# Mutating a minibinder against PurS

The target is the phosphoribosylformylglycinamidine synthase subunit PurS from Actinomycetota.

Target sequence: MIFACLVDVQLRPGIADPQGSTIERSAGALGFPGVSGVRVGKSIRFDLEAVDEHAARAEVEDLCAKFLTNPVIETAAISLHAAAE

Starting binder: SNLSEEQIEAAFEVMGLSEDDQALFRQFVEELGEEFEVKASIDDFWAEYENYTLILDADANPYALEQLGEDEFVQTDFDSLEELIEYARELVQ

Here is the predicted structure of the unmutated complex.
């Protein structure tokens, strides 16, 4: 089966986000002073061939732990859907 | 504890590190790689020693995290990888 995978990588609470801070400051300067708490993350999308959803989730979790994230500073939220054909 | 050459090269390509920063990272691994466990992802290098984590980021200043609790960190920022490496040397003394 083919699974459409979305991995949403975000910085953990309490980890500084200089890019988010820059965006927040720029938003204020551009006339959006109500913008605050800007956090920048990564959205990683891919297709995965697996026998079932349980196997797909296990493989994506392993990929996150080994390659897609730094687990000291990041968390990952995984979304999986079987690709309709 | 040490990264393979394949992992290092892959991370260099993704992160777009300058030649000078690549040289400093390799110096870190050679000099301190026995004390620090060096790790990588597609867009980050970091090194762990006791409750310290050193974050090597190509697009931002490098920094160190001292972990005091599960979600409690003290962060020290550096202006360069050279300053981070000096900090690392003092940690392992």

Every structure and effect described here is a prediction, and none rests on a binding measurement.

## Ser41Leu and Ile42Tyr

What do two larger side chains do in this binder loop?

Prediction: The modelled interface deteriorates. In the starting design, Ser41 rests against target Thr69, while Ile42 packs on target Phe67 and shares a backbone hydrogen bond with it. The mutant cannot be placed reliably. Extra bulk may disturb that close backbone pairing, though either mutation could be responsible.

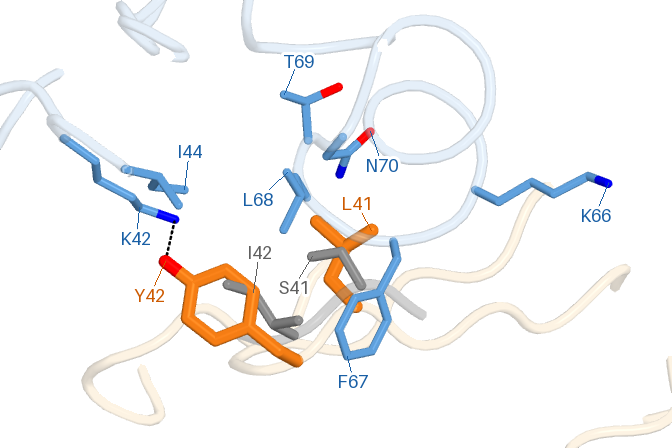
Ser41Leu and Ile42Tyr near target Phe67 and Thr69, with old side chains in gray, new ones in orange and target residues in blue. These views use one predicted model apiece and draw its polar contacts as dashes; some don't hold up in repeat predictions, and the text doesn't count them.

## Leu65Ile and Gln75Lys

How does the binder take a leucine isomer and an added positive charge?

Prediction: The mutant comes out behind. Leu65 makes a hydrophobic contact with target Ile15, and Gln75 only grazes target Ala16. With no trustworthy arrangement for the new complex, the effects of branching and charge cannot be separated.

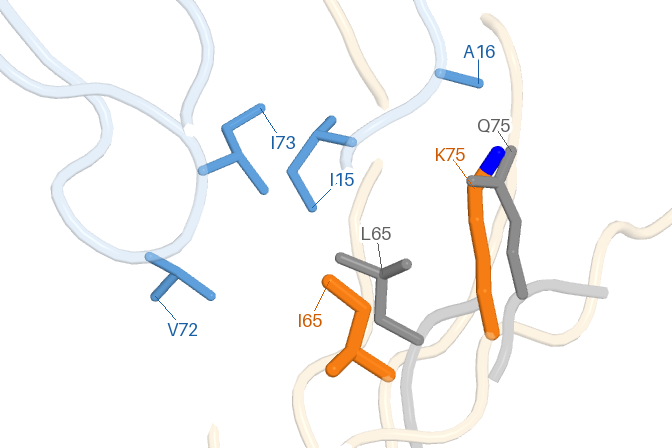
Leu65Ile and Gln75Lys beside target Ile15 and Ala16.

## Asp43Arg and Asp71Leu

What follows when two loop aspartates are replaced?

Prediction: The change is predicted to destabilize the complex. Asp43 forms a salt bridge with target Lys42, despite lying near the like-charged target Glu74, and Asp71 forms one with target Arg12. Neither replacement can pair with a positive residue, which may explain why the binder finds no clear position.

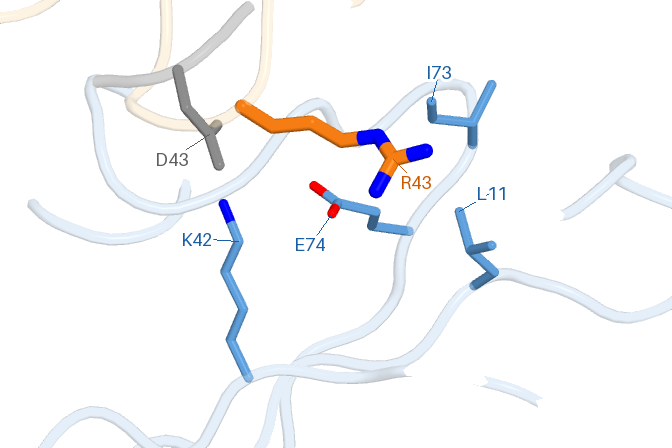
Asp43Arg with target Lys42 and Glu74.

## Asp44Leu and Trp46Tyr

How does the second strand fare with a hydrophobic residue and a smaller ring?

Prediction: The modelled interaction gets much weaker, and the docking becomes uncertain. Asp44 hydrogen-bonds to target Asn70, and Trp46 lies against target Asn70 and Pro71. Tyrosine still offers an aromatic face, but leucine's side chain cannot hydrogen-bond, making it the likelier culprit.

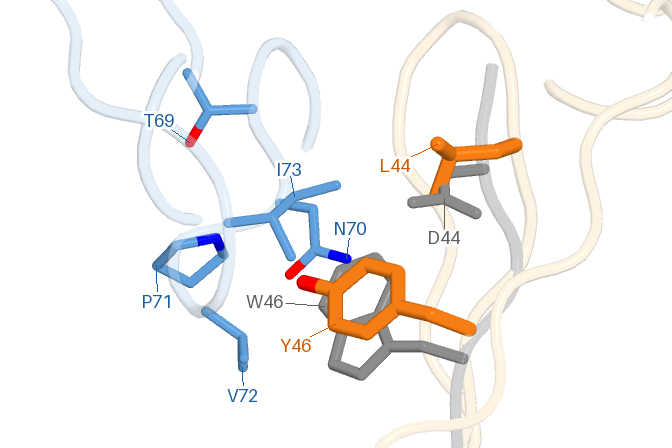
Asp44Leu and Trp46Tyr by target Asn70 and Pro71.

## Leu65Phe and Glu70Asn

What comes of pairing an aromatic ring with a neutral amide?

Prediction: The modelled interface is essentially unchanged in quality. Phe65 keeps leucine's contact with target Ile15 and reaches target Ile73, while binder Trp46 gains target Val72. However, Asn70 loses the backbone hydrogen bond that Glu70 makes with target Arg12. The binder also loses Asp71's salt bridge and Phe73's packing on Ile15, and its Asp44 approaches the like-charged target Glu74. Gains and losses seem to cancel, and the starting design stays.

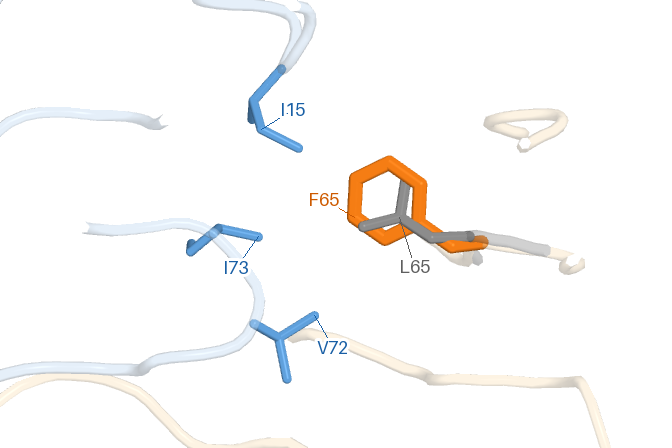
Leu65Phe among target Ile15, Val72 and Ile73.

## Trp46Tyr and Pro62Val

What if the smaller ring comes with a change in the fourth strand?

Prediction: The modelled interface improves, and this mutant becomes the running best. Tyr46 keeps tryptophan's contacts with target Asn70 and Pro71 and adds Val72. Binder Glu48 also settles against Val72, although Leu65 leaves target Ile15. Position 62 has no lasting target contact either way, but valine suits a strand better than proline and may help the fold. Either mutation could supply the gain.

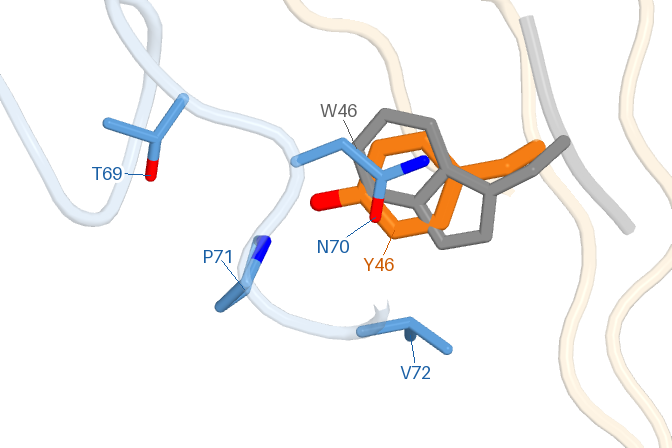
Trp46Tyr against target Asn70, Pro71 and Val72.

## Tyr46Phe and Glu48Tyr

What happens when position 46 gives up its hydroxyl and position 48 gains a ring?

Prediction: The predicted effect is strongly negative. Both original side chains lean on target Val72, with Tyr46 also covering Asn70 and Pro71. No dependable model of the mutant complex emerges. Neighboring rings might crowd each other, or the hydroxyl might matter.

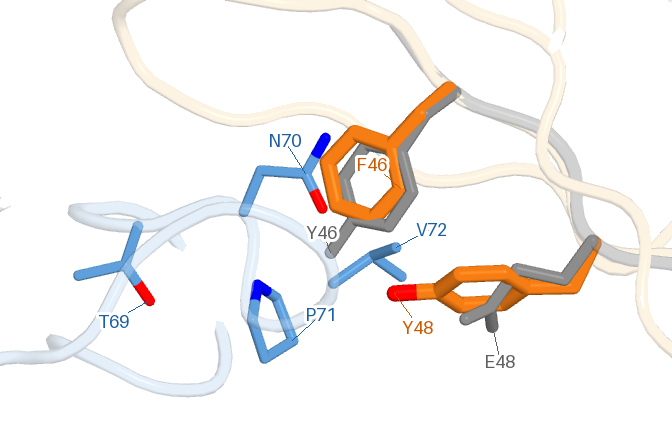
Tyr46Phe and Glu48Tyr near target Pro71 and Val72.

## Gln67Tyr and Gln75Leu

How do less polar residues fare in place of two peripheral glutamines?

Prediction: This mutant falls far behind the running best, with no settled binding geometry. Gln67 merely brushes target Arg12, as Gln75 does target Ala16. Such light contacts do not explain so large a loss.

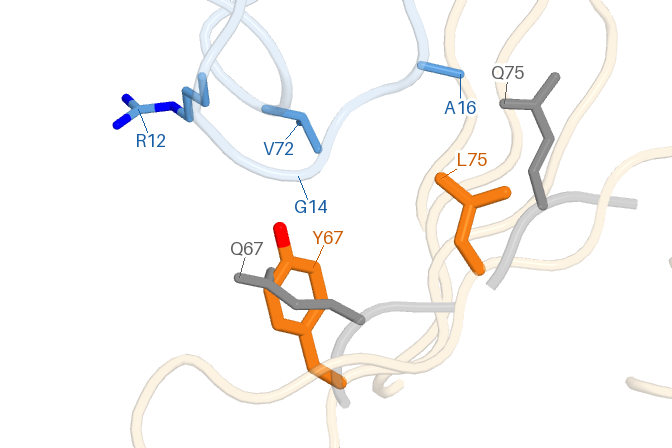
Gln67Tyr and Gln75Leu near target Arg12 and Ala16.

## Asp44Leu and Gln75Val

What does leucine at 44 do alongside valine at 75?

Prediction: The modelled interface deteriorates sharply, and the binder's placement is unresolved. Leucine again removes the side chain that hydrogen-bonds to target Asn70, while valine replaces a faint contact with target Ala16. The repeat casts suspicion on Leu44, but every mutant that alters Gln75 has also lost ground.

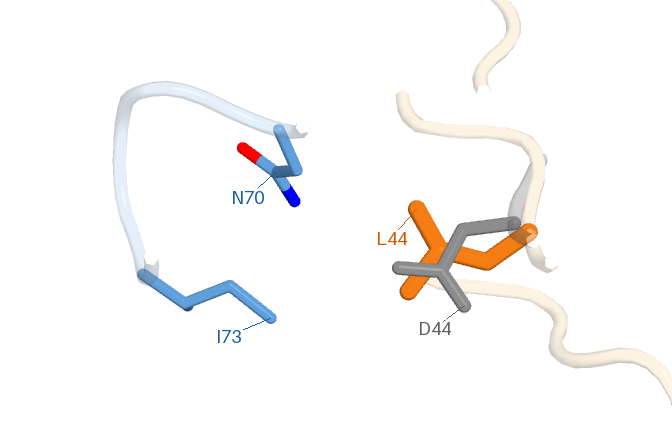
Asp44Leu beside target Asn70 and Ile73.

## Asp43Gln and Ile55Tyr

What is the effect of a neutral residue at 43 and a ring in the third strand?

Prediction: The pair is predicted to destabilize the complex severely, leaving no credible docking. Glutamine removes the repulsion from target Glu74 but also the salt bridge to target Lys42. Ile55 only skims target Asn70 and Ile73, and tyrosine may be too large there.

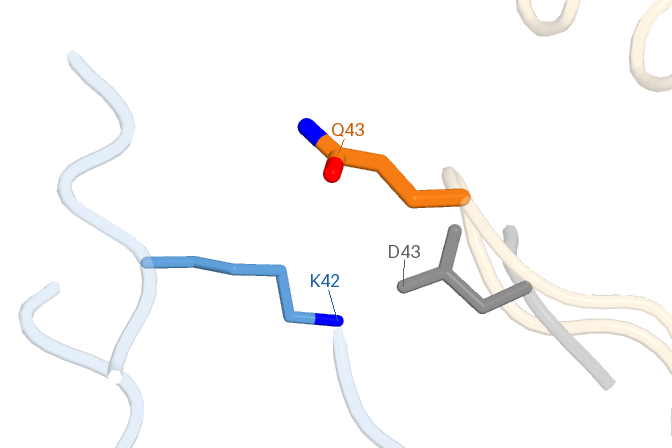
Asp43Gln next to target Lys42.

## Met15Gln, Ser41Thr and Glu48Leu

How do changes in a helix, a loop and a strand combine?

Prediction: The modelled interaction gets much stronger, and all three mutations enter the running best. Ser41 has only glancing contacts by this stage, whereas threonine, with its extra methyl, packs on target Phe67 and Thr69. Binder Ala10 also meets Phe67, and Asp44 fits closer to target Asn70. Meanwhile, Leu48 touches target Val72 less than glutamate does, Tyr46 loses that contact, and neither residue at 15 steadily engages the target. Closer packing around Phe67 is a plausible cause, but no single mutation can take the credit.

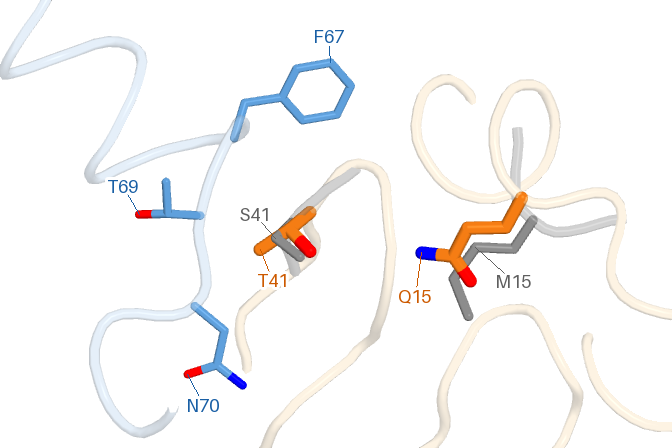
Ser41Thr and Met15Gln, with target Phe67, Thr69 and Asn70.

## Ala11Glu and Ala40Pro

What happens when two alanines become a charged residue and a proline?

Prediction: The mutant comes out far behind. Old and new residues alike only graze target Phe67, with position 40 also skimming target Lys66. Binder Thr41 gains packing on target Asn70, but it and Ala10 lose Phe67, and Asp44's hydrogen bond disappears. Proline may distort the first strand, or a charge may be unwelcome beside the hydrophobic ring.

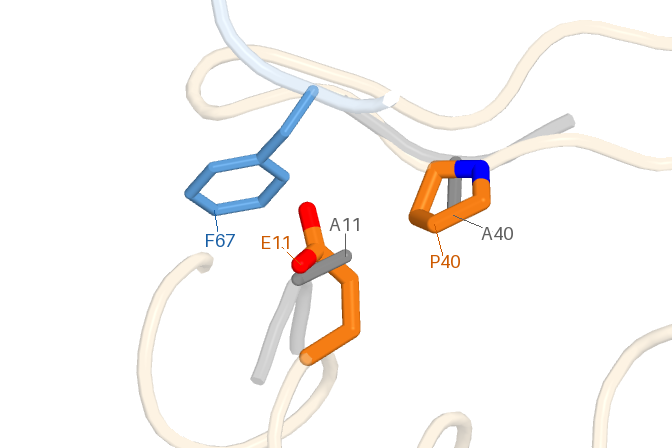
Ala11Glu and Ala40Pro near target Phe67.

## Ile42Leu and Leu48Tyr

What does an isomer swap do together with a ring at 48?

Prediction: The predicted effect is negative, and large. Leu42 retains isoleucine's backbone bond to target Phe67 and its packing on Phe67 and Leu68. Tyr48 packs on target Val72, which leucine hardly reaches, and binder Tyr46 gains target Pro71 and Val72. These contacts do not account for the loss, although both mutants carrying Tyr48 fare very poorly.

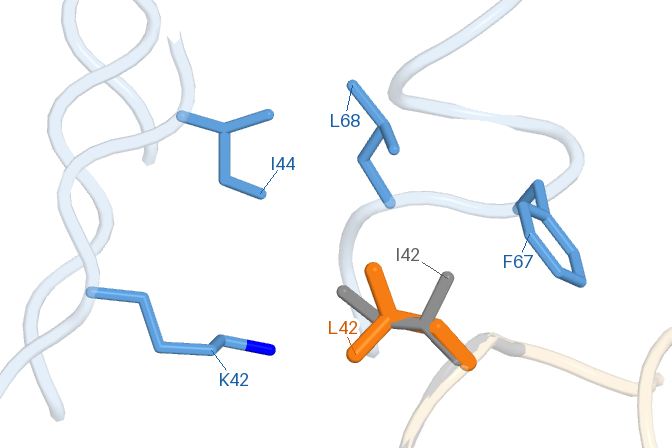
Ile42Leu with target Phe67 and Leu68.

## Ala10Ile, Ala40Trp and Ile42Tyr

How does added bulk around target Phe67 play out?

Prediction: The modelled interaction gets weaker. Trp40 packs on Phe67 where alanine only brushes it. Tyr42 keeps isoleucine's contacts, reaches target Ile44 and hydrogen-bonds to target Lys42. Yet Ile10 loses alanine's contact with Phe67, binder Asp43 stops packing on Lys42 and moves away from target Glu74, and Asp44 loses its hydrogen bond to target Asn70. The larger residues may gain contacts by displacing their neighbors.

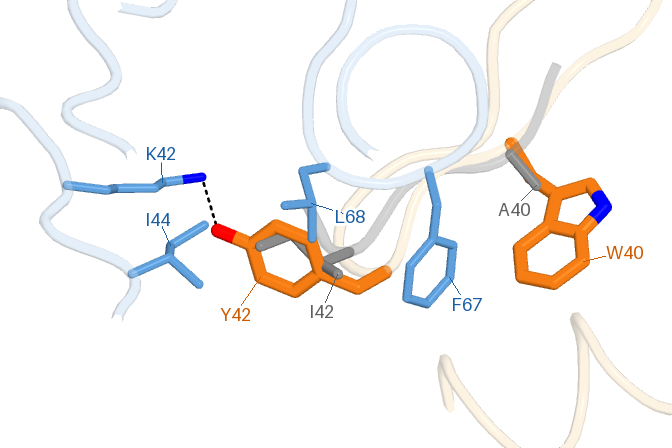
Ile42Tyr and Ala40Trp among target Lys42, Ile44, Phe67 and Leu68.

## Phe25Asn and Thr41Ser

What follows from a polar residue in the second helix and a return to serine at 41?

Prediction: The mutant comes out ahead and becomes the running best. Ser41 keeps target Thr69 but gives up threonine's contact with Phe67, which binder Val14 now touches. Binder Ile42 gains target Lys42, and Tyr46 packs on target Pro71. Neither residue at 25 has a steady target contact, so any effect there is probably indirect. Threonine at 41 appears dispensable.

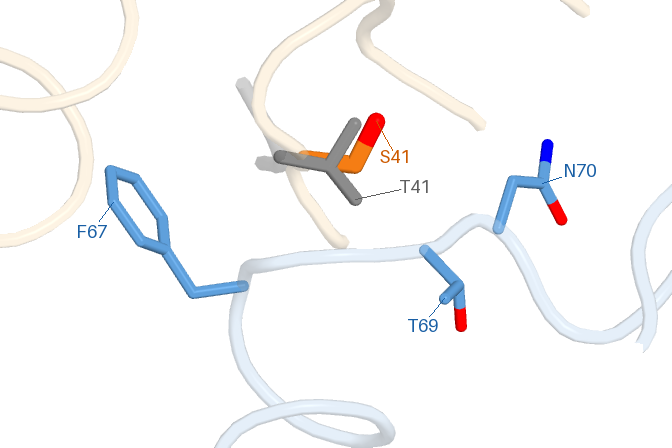
Thr41Ser by target Phe67, Thr69 and Asn70.

## Leu65Phe and Glu70Arg

How does phenylalanine at 65 do with a charge reversal at 70?

Prediction: The modelled interface deteriorates greatly. Leu65 is back on target Ile15 in the running best, and phenylalanine again adds target Ile73. Arg70 loses the backbone bond to target Arg12, and binder Asp71 loses both its salt bridge and its packing on target Pro13. Phe65 with Asn70 makes little difference in the starting design, so repulsion between the arginines is a reasonable suspect, though the surrounding binder has changed too.

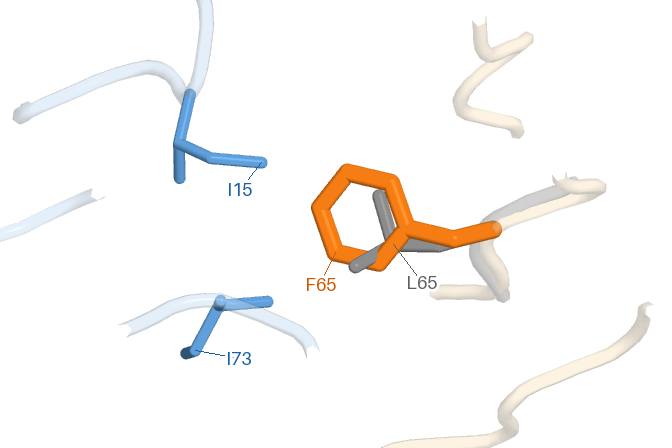
Leu65Phe beside target Ile15 and Ile73.

## Asp43Gly, Glu70Ala and Phe73Leu

What happens when three interface side chains shrink?

Prediction: The change is predicted to destabilize the complex. Gly43 loses aspartate's salt bridge to target Lys42, and Ala70 lacks the backbone bond to target Arg12. Leu73 scarcely reaches target Ile15, whereas phenylalanine covers both Gly14 and Ile15. Binder Leu65 and Asp71 also lose their contacts, so the cost probably reflects both lost charge pairing and thinner packing.

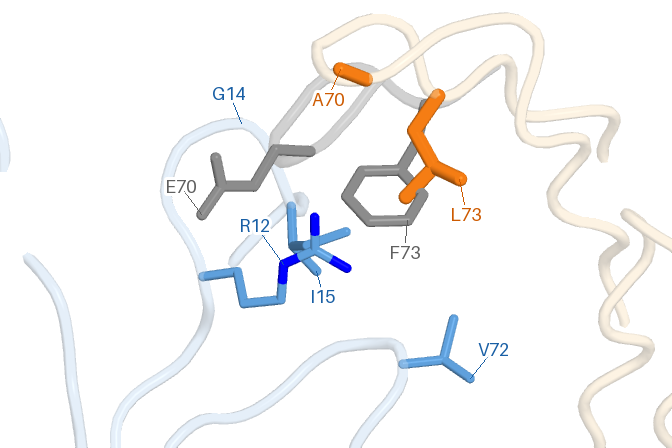
Glu70Ala and Phe73Leu near target Arg12, Gly14 and Ile15.

## The final design

The overall best is the Phe25Asn and Thr41Ser mutant. It is confidently modelled and comes out far ahead of the start in the prediction. It carries Met15Gln, Phe25Asn, Trp46Tyr, Glu48Leu and Pro62Val, with position 41 back at serine.

Final binder: SNLSEEQIEAAFEVQGLSEDDQALNRQFVEELGEEFEVKASIDDFYALYENYTLILDADANVYALEQLGEDEFVQTDFDSLEELIEYARELVQ

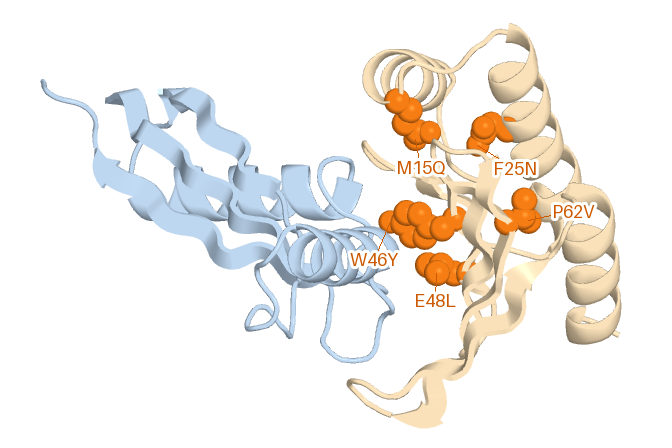
The final complex, with the target in pale blue, the binder in pale orange and side chains that differ from the start as orange spheres.

## What PurS wants from a binder

Along the target loop from Phe67 to Val72, the predictions favor a close fit without extra bulk. Binder Ile42 pairs its backbone with Phe67 and packs on it and Leu68, helped at Phe67 by the small hydrophobic Ala10 and Val14. Serine or threonine at binder position 41 suits target Thr69. Binder Asp44 supplies a hydrogen bond to target Asn70, the ring of Tyr46 covers Asn70 and Pro71, and Thr53 meets Val72.

The predictions also favor acidic partners for the target's positive residues: binder Asp43 for Lys42, and binder Glu70 and Asp71 for Arg12. Although Glu70's bond involves backbone, every replacement tried also comes with loss of the neighboring salt bridge. Target Ile15 is best served by hydrophobic cover from binder Leu65 and Phe73.

Mutants predicted to lose ground include those with leucine at binder position 44, tyrosine at 48, arginine at 70, proline or tryptophan at 40, or any tested replacement of Ile42, Asp43 or Gln75. Because each comes with other mutations, these are cautions about combinations, and the individual causes remain uncertain.